# Designing a minibinder against an Enterobacterales protein

The target is an organic solvent tolerance-like N-terminal domain-containing protein from Enterobacterales.

Target sequence: MKSWLLPLLLLAPLCSQAASTPKEIKARFSQFKVGDKTICLDDVTYANNSKMKVIENGFVVSKRKNVLVYQSNSLFLLGNDVTVNIKAVIESKAGKTGFSNQFKQAMIRVDGMDDPTRASEKAKIIQSFEEVISDKNNETPYSSVALTDKGYIITQMESHSTTISECYVTPYKKVETRQ

Starting binder: SFILNILKNLSAEVIAAIKGNQYGKDQTRKALNRLYERFSKSDDEDSKFFLEMIKSALEAIEAEEQ

The two are predicted to dock like this:
């Protein structure tokens, strides 16, 4: 009887700490300032149990009421010393159900896979990333976002993958604060 | 974070090329240190930005260990 009740009690606290509301998320989004930085550690697990780590930096370049433009630099760790680096400028717009994200500029570099017998595999990796970057249906739902003390967490659970992105936001600091 | 659609929309062929390596803390630290060495050899602004990113990531990994 006690073991039956324990799982139910553990679920109740998780429900009370579930997602932040869209209003709270939009309010935090509106607090971004030009010069603010983010660092994100992303863990991706695919249905075949392959795992990938992504490290992302963001730097806010411009801001309007519902629109944020930021420079993104990301490193995708594929394993066996293979990395994909994407430099991008991204425009994010706060909408009704989530953030709509558009790549303004993007550049892809692959490091590793230098064996000539892997040239076709390397080209297919580049092509796959290029196709995803050109996808116009790039949205981050508010339901996937949880606010934290240091920033936010985004969790996206799909049939083929689960992604957890833990992000830390740092305030803009003027150069004279370093003097 | 806002690029997460990249992560979920990669082709099955690319996902299979991920060697099934599990990037735990130690492997991630090794990869970051190796990249730090590579970017340290350049003086351009992009390399300096990547070095700052790598340092921040190493600090975040240390915070997760607590």
């Amino acid at each position: 009887m006690k073991s039956w009740l324990l799982p139910l009690l553990l679920l109740a606290p998780l429900c009370s700490q579930a997602a932040s509301t869209p209003k709270e998320i939009k309010a935090r989004f509106s607090q971004f300032k030009v010069g603010d930085k983010t660092i994100c550690l992303d863990d991706v697990t695919y249905a075949n149990n392959s795992k990938m780590k992504v490290i992302e930096n963001g730097f806010v370049v411009s801001k309007r009421k519902n629109v944020l433009v930021y420079q993104s630099n990301s490193l995708f760790l594929l394993g066996n010393d293979v990395t994909v680096n994407i430099k991008a400028v991204i425009e994010s717009k706060a909408g009704k159900t989530g953030f709509s994200n558009q790549f303004k500029q993007a550049m892809i570099r692959v490091d590793g896979m230098d064996d000539p017998t892997r040239a076709s595999e390397k080209a297919k990796i580049i092509q796959s990333f290029e196709e995803v970057i050109s996808d116009k249906n790039n949205e981050t739902p508010y339901s996937s976002v949880a606010l934290t003390d240091k920033g936010y967490i985004i969790t996206q659970m799909e049939s083929h993958s689960t992604t957890i992105s833990e992000c830390y936001v740092t305030p803009y600091k003027k150069v004279e604060t370093r003097q | 974070s806002f690029i997460l659609n990249i992560l979920k929309n990669l082709s099955a062929e690319v996902i299979a090329a991920i060697k099934g390596n599990q990037y735990g803390k130690d492997q991630t630290r090794k990869a970051l240190n190796r990249l730090y060495e590579r970017f340290s050899k350049s003086d351009d602004e992009d390399s300096k930005f990547f070095l700052e990113m790598i340092k921040s990531a190493l600090e975040a990994i240390e915070a997760e260990e607590q």

All structures and outcomes here are computed predictions, untested by experiment.

## The N-terminal loop

The first design changes binder lysine 8 to glutamate and is predicted to bind more tightly. Lys8 forms a salt bridge with target Glu158. Glutamate puts a like charge there, but gains hydrogen bonds to the target loop of Ser159, His160 and Ser161, including its backbone. These bonds probably outweigh both the repulsion and the loss of a separate bridge between binder Arg38 and target Asp111. This design becomes the running best.

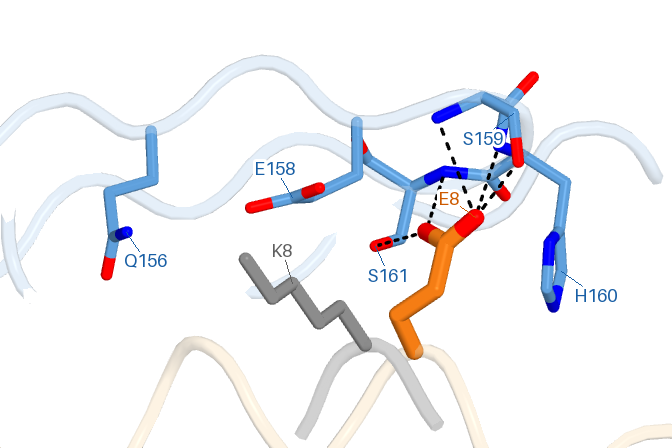
Lysine 8 to glutamate beside target Glu158, Ser159, His160 and Ser161, with the old side chain gray, the new one orange and target residues blue. Dashes in these pictures mark polar contacts in a single prediction; the description keeps to bonds found in a majority of the models.

Changing neighboring leucine 7 to aspartate leaves predicted binding about the same. Aspartate gives up leucine's contact with target Phe76, keeps those with Val44 and Tyr46, and hydrogen-bonds to Thr163. The new bond may offset the lost packing, although the binder also shifts position. Leu7 stays.

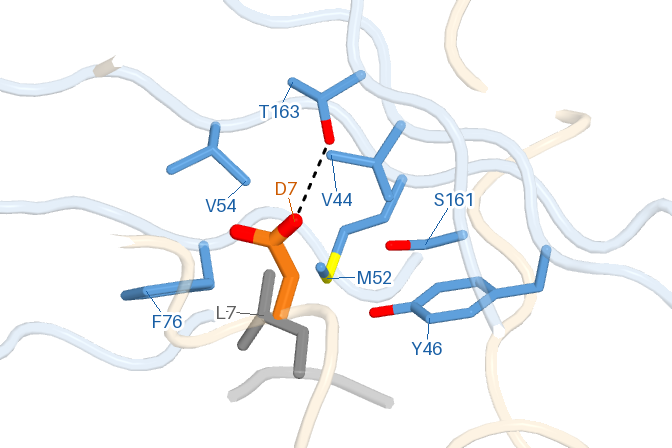
Leucine 7 to aspartate near target Val44, Tyr46, Phe76 and Thr163.

## Helix 1, helix 3 and the loops

Isoleucine 18 to valine, together with aspartate 44 to asparagine, gives a predicted loss. In helix 1, Ile18 rests against target Tyr46, Ser50 and Met52, while binder loop residue Asp44 only grazes target Arg109. The variant cannot be placed reliably on the target, so its contacts offer no explanation. Neither replacement is kept.

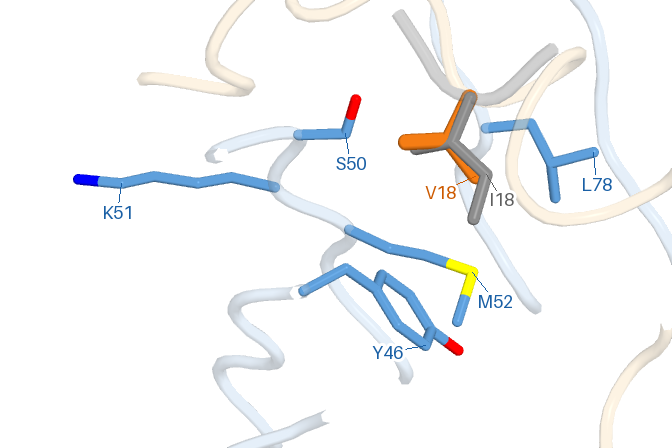
Isoleucine 18 to valine near target Tyr46, Ser50 and Met52.

Pairing isoleucine 18 to valine with glycine 20 to phenylalanine scores far below the running best. Gly20, in the loop after helix 1, shares a backbone hydrogen bond with target Lys51. Glycine allows turns that phenylalanine resists, so the loop may be distorted, but the new binding arrangement is uncertain. The pair is discarded.

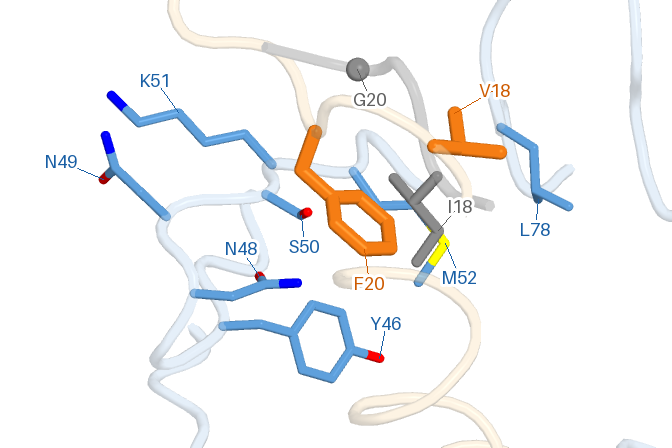
Isoleucine 18 to valine and glycine 20 to phenylalanine, overlaid on the earlier pose near target Tyr46, Ser50 and Lys51.

With lysine 19 to isoleucine and methionine 53 to leucine, the binder is predicted to bind much more weakly. Loop residue Lys19 bonds through its backbone to target Leu78 and touches Gly79 and Asn80. Binder Met53, in helix 3, lies across target strands that carry Ile55, Asn57, Asn73 and Leu75. No dependable complex emerges to explain the loss, and the running best stands.

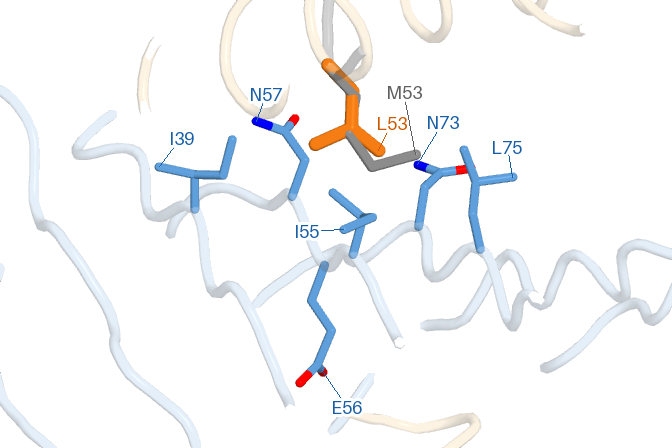
Methionine 53 to leucine, overlaid on the earlier pose near target Ile55, Asn57, Asn73 and Leu75.

Phenylalanine 2 to tyrosine plus isoleucine 18 to tryptophan produces a large predicted loss. In the running best, Phe2 sits among target Phe29, Tyr70, Phe99 and Ile154. A hydroxyl may suit those largely nonpolar neighbors poorly, or tryptophan may crowd target Tyr46 and Met52. Both ideas remain guesses without a trustworthy structure, and both replacements are dropped.

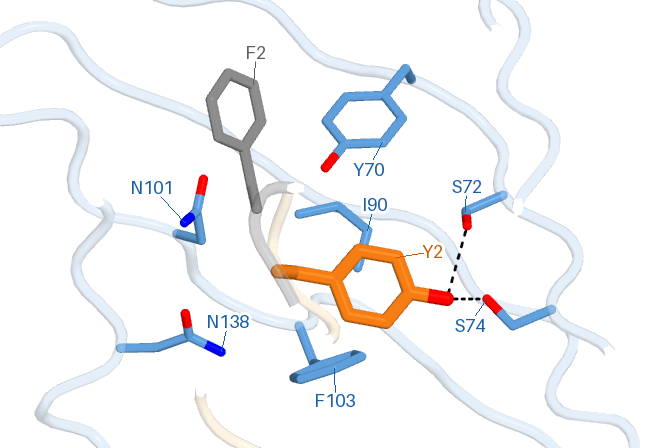
Phenylalanine 2 to tyrosine near target Tyr70, Ile90, Asn101 and Phe103.

A design carrying phenylalanine 49 to arginine and isoleucine 61 to arginine scores below the running best. Both sit in helix 3, where Phe49 has no consistent target partner and Ile61 merely brushes target Leu41. These sparse contacts do not explain the result, and the variant's placement is unresolved. Neither arginine is retained.

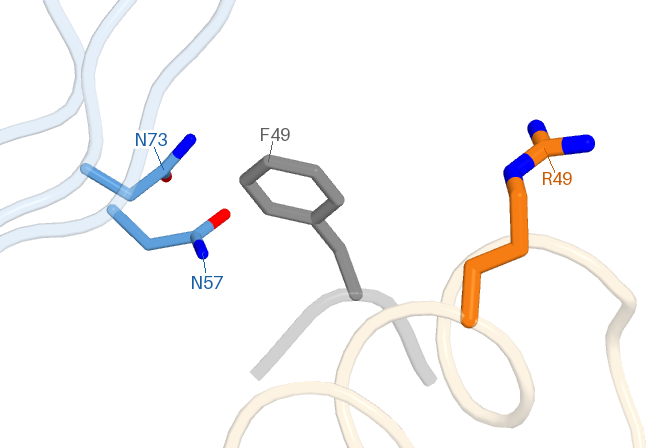
Phenylalanine 49 to arginine, overlaid on the earlier pose near target Asn57 and Asn73.

Alanine 17 to isoleucine, combined with methionine 53 to leucine, brings a large predicted gain. Ala17 in helix 1 scarcely reaches target Leu78, whereas isoleucine meets Glu121 and Ile125 on a target helix. Leu53 keeps methionine's partners and adds target Ser74. Fuller packing is a plausible cause, though neither replacement is tested alone. Leu53 is evidently tolerated here, which casts suspicion on Ile19 in the earlier pairing. Ile17 and Leu53 join the running best.

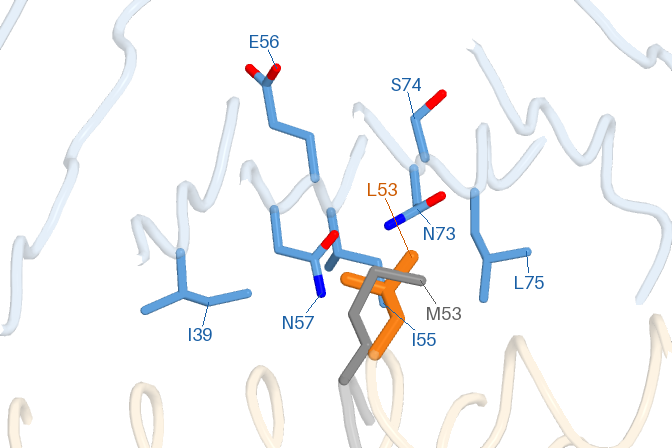
Methionine 53 to leucine among target Ile55, Asn57, Asn73, Ser74 and Leu75.

Changing glutamate 8 to arginine and phenylalanine 50 to glutamine scores far below that design. Arg8 restores the salt bridge to target Glu158 but forfeits the hydrogen bonds to Ser159, His160 and Ser161. In helix 3, Gln50 exchanges phenylalanine's packing against target Leu75, Asn85, Ile86 and Met107 for a hydrogen bond to Asn73. Either exchange could be costly, and neither is carried forward.

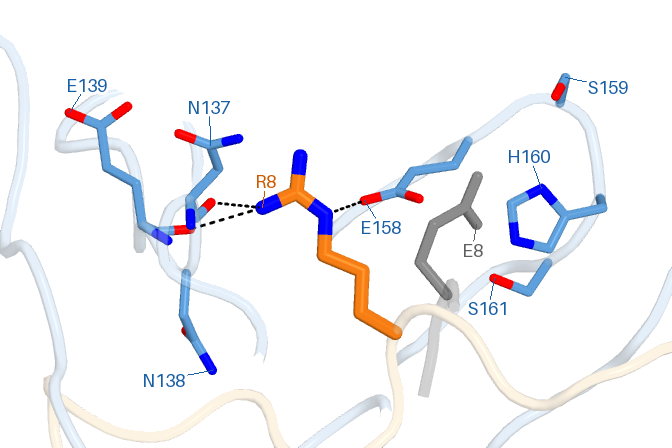
Glutamate 8 to arginine near target Asn137, Glu158 and His160.

The design with isoleucine 18 to alanine and tyrosine 23 to tryptophan is predicted to bind more tightly. Ala18 lets go of target Tyr46 and Ser50, still touches Met52, and forms a backbone hydrogen bond with Lys51. In the following binder loop, Trp23 retains tyrosine's contacts with target Lys53 and Leu77, extends over Lys51 and Met52, and hydrogen-bonds to the Lys51 backbone. The smaller residue may let this segment settle closer while the larger ring covers more surface. Both are kept.

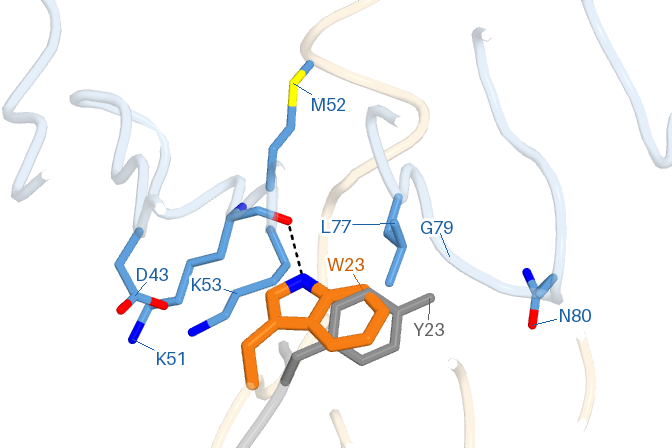
Tyrosine 23 to tryptophan beside target Lys51, Met52, Lys53 and Leu77.

Isoleucine 17 to leucine with serine 56 to glutamate yields a predicted gain. Leu17 touches target Leu78 and Ile125, as isoleucine does in the running best. Binder Glu56, in helix 3, preserves serine's contact with target Ile39 and adds a salt bridge to Lys37 and a hydrogen bond to Asn57. Its reach and charge seem well suited to that site, although leucine's shape may also contribute. This becomes the running best.

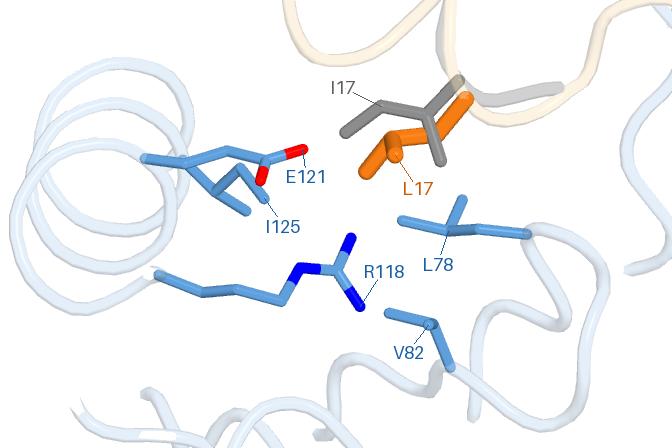
Isoleucine 17 to leucine near target Leu78, Glu121 and Ile125.

## Helices 2 and 3 against the target strands

Changing leucine 53 to tyrosine and alanine 60 to tyrosine leads to a large predicted loss. Tyr53 still touches target Asn57 and Asn73 but loses Ile55, Glu56 and Ser74. Binder Tyr60 trades target Leu41 for Ile39, stays against Tyr168 and hydrogen-bonds to Thr170. Far along the chain, binder Ile6 loses target Phe76 and Phe129, suggesting that added bulk on helix 3 disturbs the wider fit. The design is set aside.

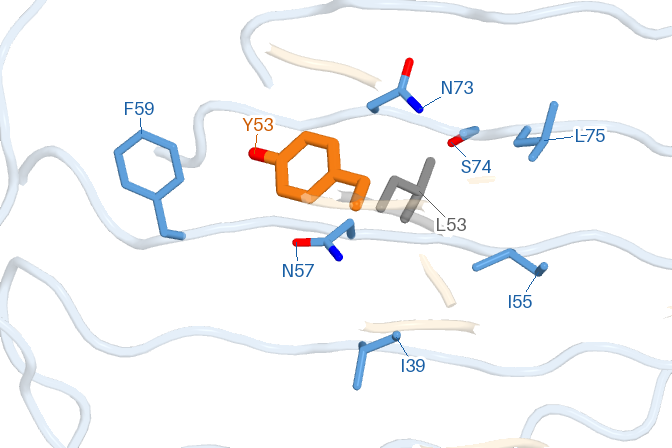
Leucine 53 to tyrosine near target Ile55, Asn57 and Asn73.

Leucine 35 to valine plus isoleucine 54 to tyrosine scores far below the running best. Leu35 in helix 2 lies against target Leu77 and Thr83, while the shorter valine meets Leu75 instead. In helix 3, Ile54 touches that same target leucine, but tyrosine finds no lasting contact. Binder Ile6 again loses target Phe76 and Phe129, perhaps because the helices repack. Leu35 and Ile54 remain.

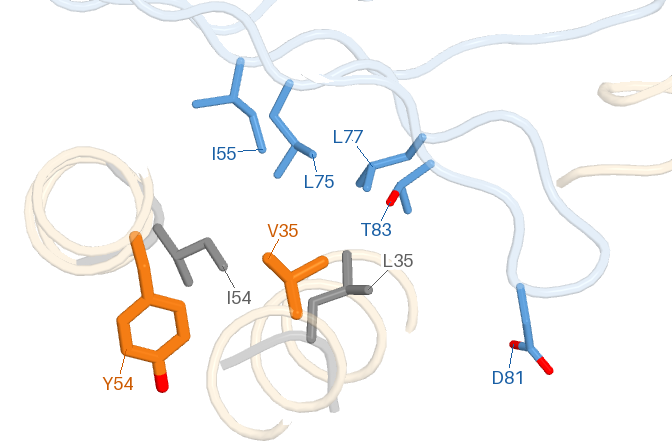
Leucine 35 to valine and isoleucine 54 to tyrosine near target Leu75, Leu77 and Thr83.

## The patch around target Phe76 and Phe129

Leucine 7 to alanine scores about level with the running best. Alanine loses leucine's contacts with target Phe76 and Thr163, yet retains Val44 and the backbone hydrogen bond to Tyr46. Taken with the aspartate design, this suggests that the position depends little on a long hydrophobic side chain. The running best is unchanged.

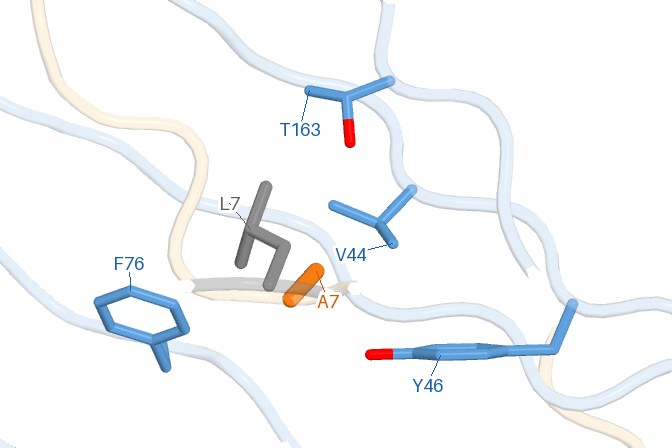
Leucine 7 to alanine near target Val44, Tyr46, Phe76 and Thr163.

With leucine 10 to phenylalanine and phenylalanine 39 to alanine, the binder is predicted to bind more weakly. Loop residue Phe10 adds target Phe76 and Val132 to leucine's partners, Met52 and Phe129, but binder Ile6 loses its own contact with Phe129. In helix 2, Ala39 no longer reaches target Asp111. Crowding in the loop or removal of the helix's ring could be responsible, and neither replacement is adopted.

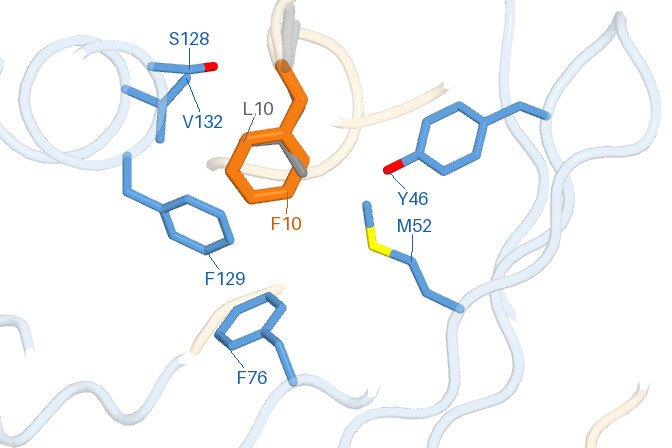
Leucine 10 to phenylalanine among target Met52, Phe76, Phe129 and Val132.

## The whole interface

The overall best design carries Glu8, Leu17, Ala18, Trp23, Leu53 and Glu56, and is predicted to bind much more tightly than the starting binder.

Its sequence is: SFILNILENLSAEVIALAKGNQWGKDQTRKALNRLYERFSKSDDEDSKFFLELIKEALEAIEAEEQ

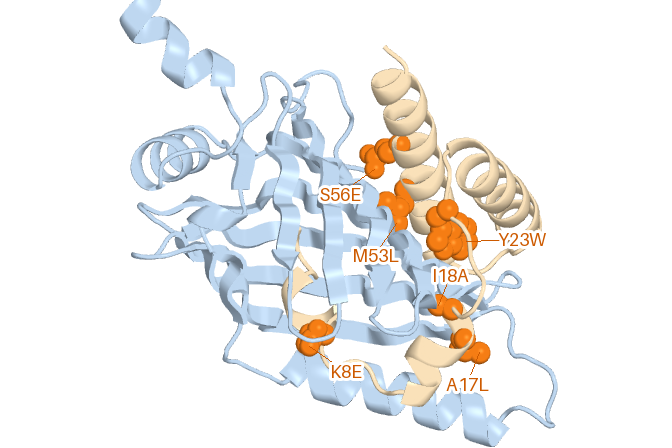
The final complex, with the target pale blue, the binder pale orange and side chains that differ from the start shown as orange spheres.

The predictions favor a binder whose N-terminal loop lays hydrophobic side chains along the target, with Phe2 against target Tyr70, and Ile3, Ile6 and Leu10 covering the patch around target Phe76 and Phe129. Position 7 tolerates smaller or acidic residues. At position 8, glutamate bonded to the target's Ser159 to Ser161 loop is preferred over lysine paired with Glu158, the only predicted gain traced to a single replacement.

The other preferences rest on paired replacements. They favor a branched aliphatic residue at 17 against target Ile125, and alanine at 18 together with tryptophan at 23 along target Lys51 to Lys53. On helix 3 they favor leucine at 53 against target Ile55 and glutamate at 56 within reach of target Lys37.

The predictions disfavor combinations that put tyrosines on the contact face of helix 3, shorten Leu35, strip the rings from Phe39 or Phe50, introduce arginines at 49 and 61, or place bulky hydrophobic residues at 19 and 20. Overall, they favor side chains sized to the local surface and polar groups with hydrogen-bonding partners, with charge matching alone an incomplete guide.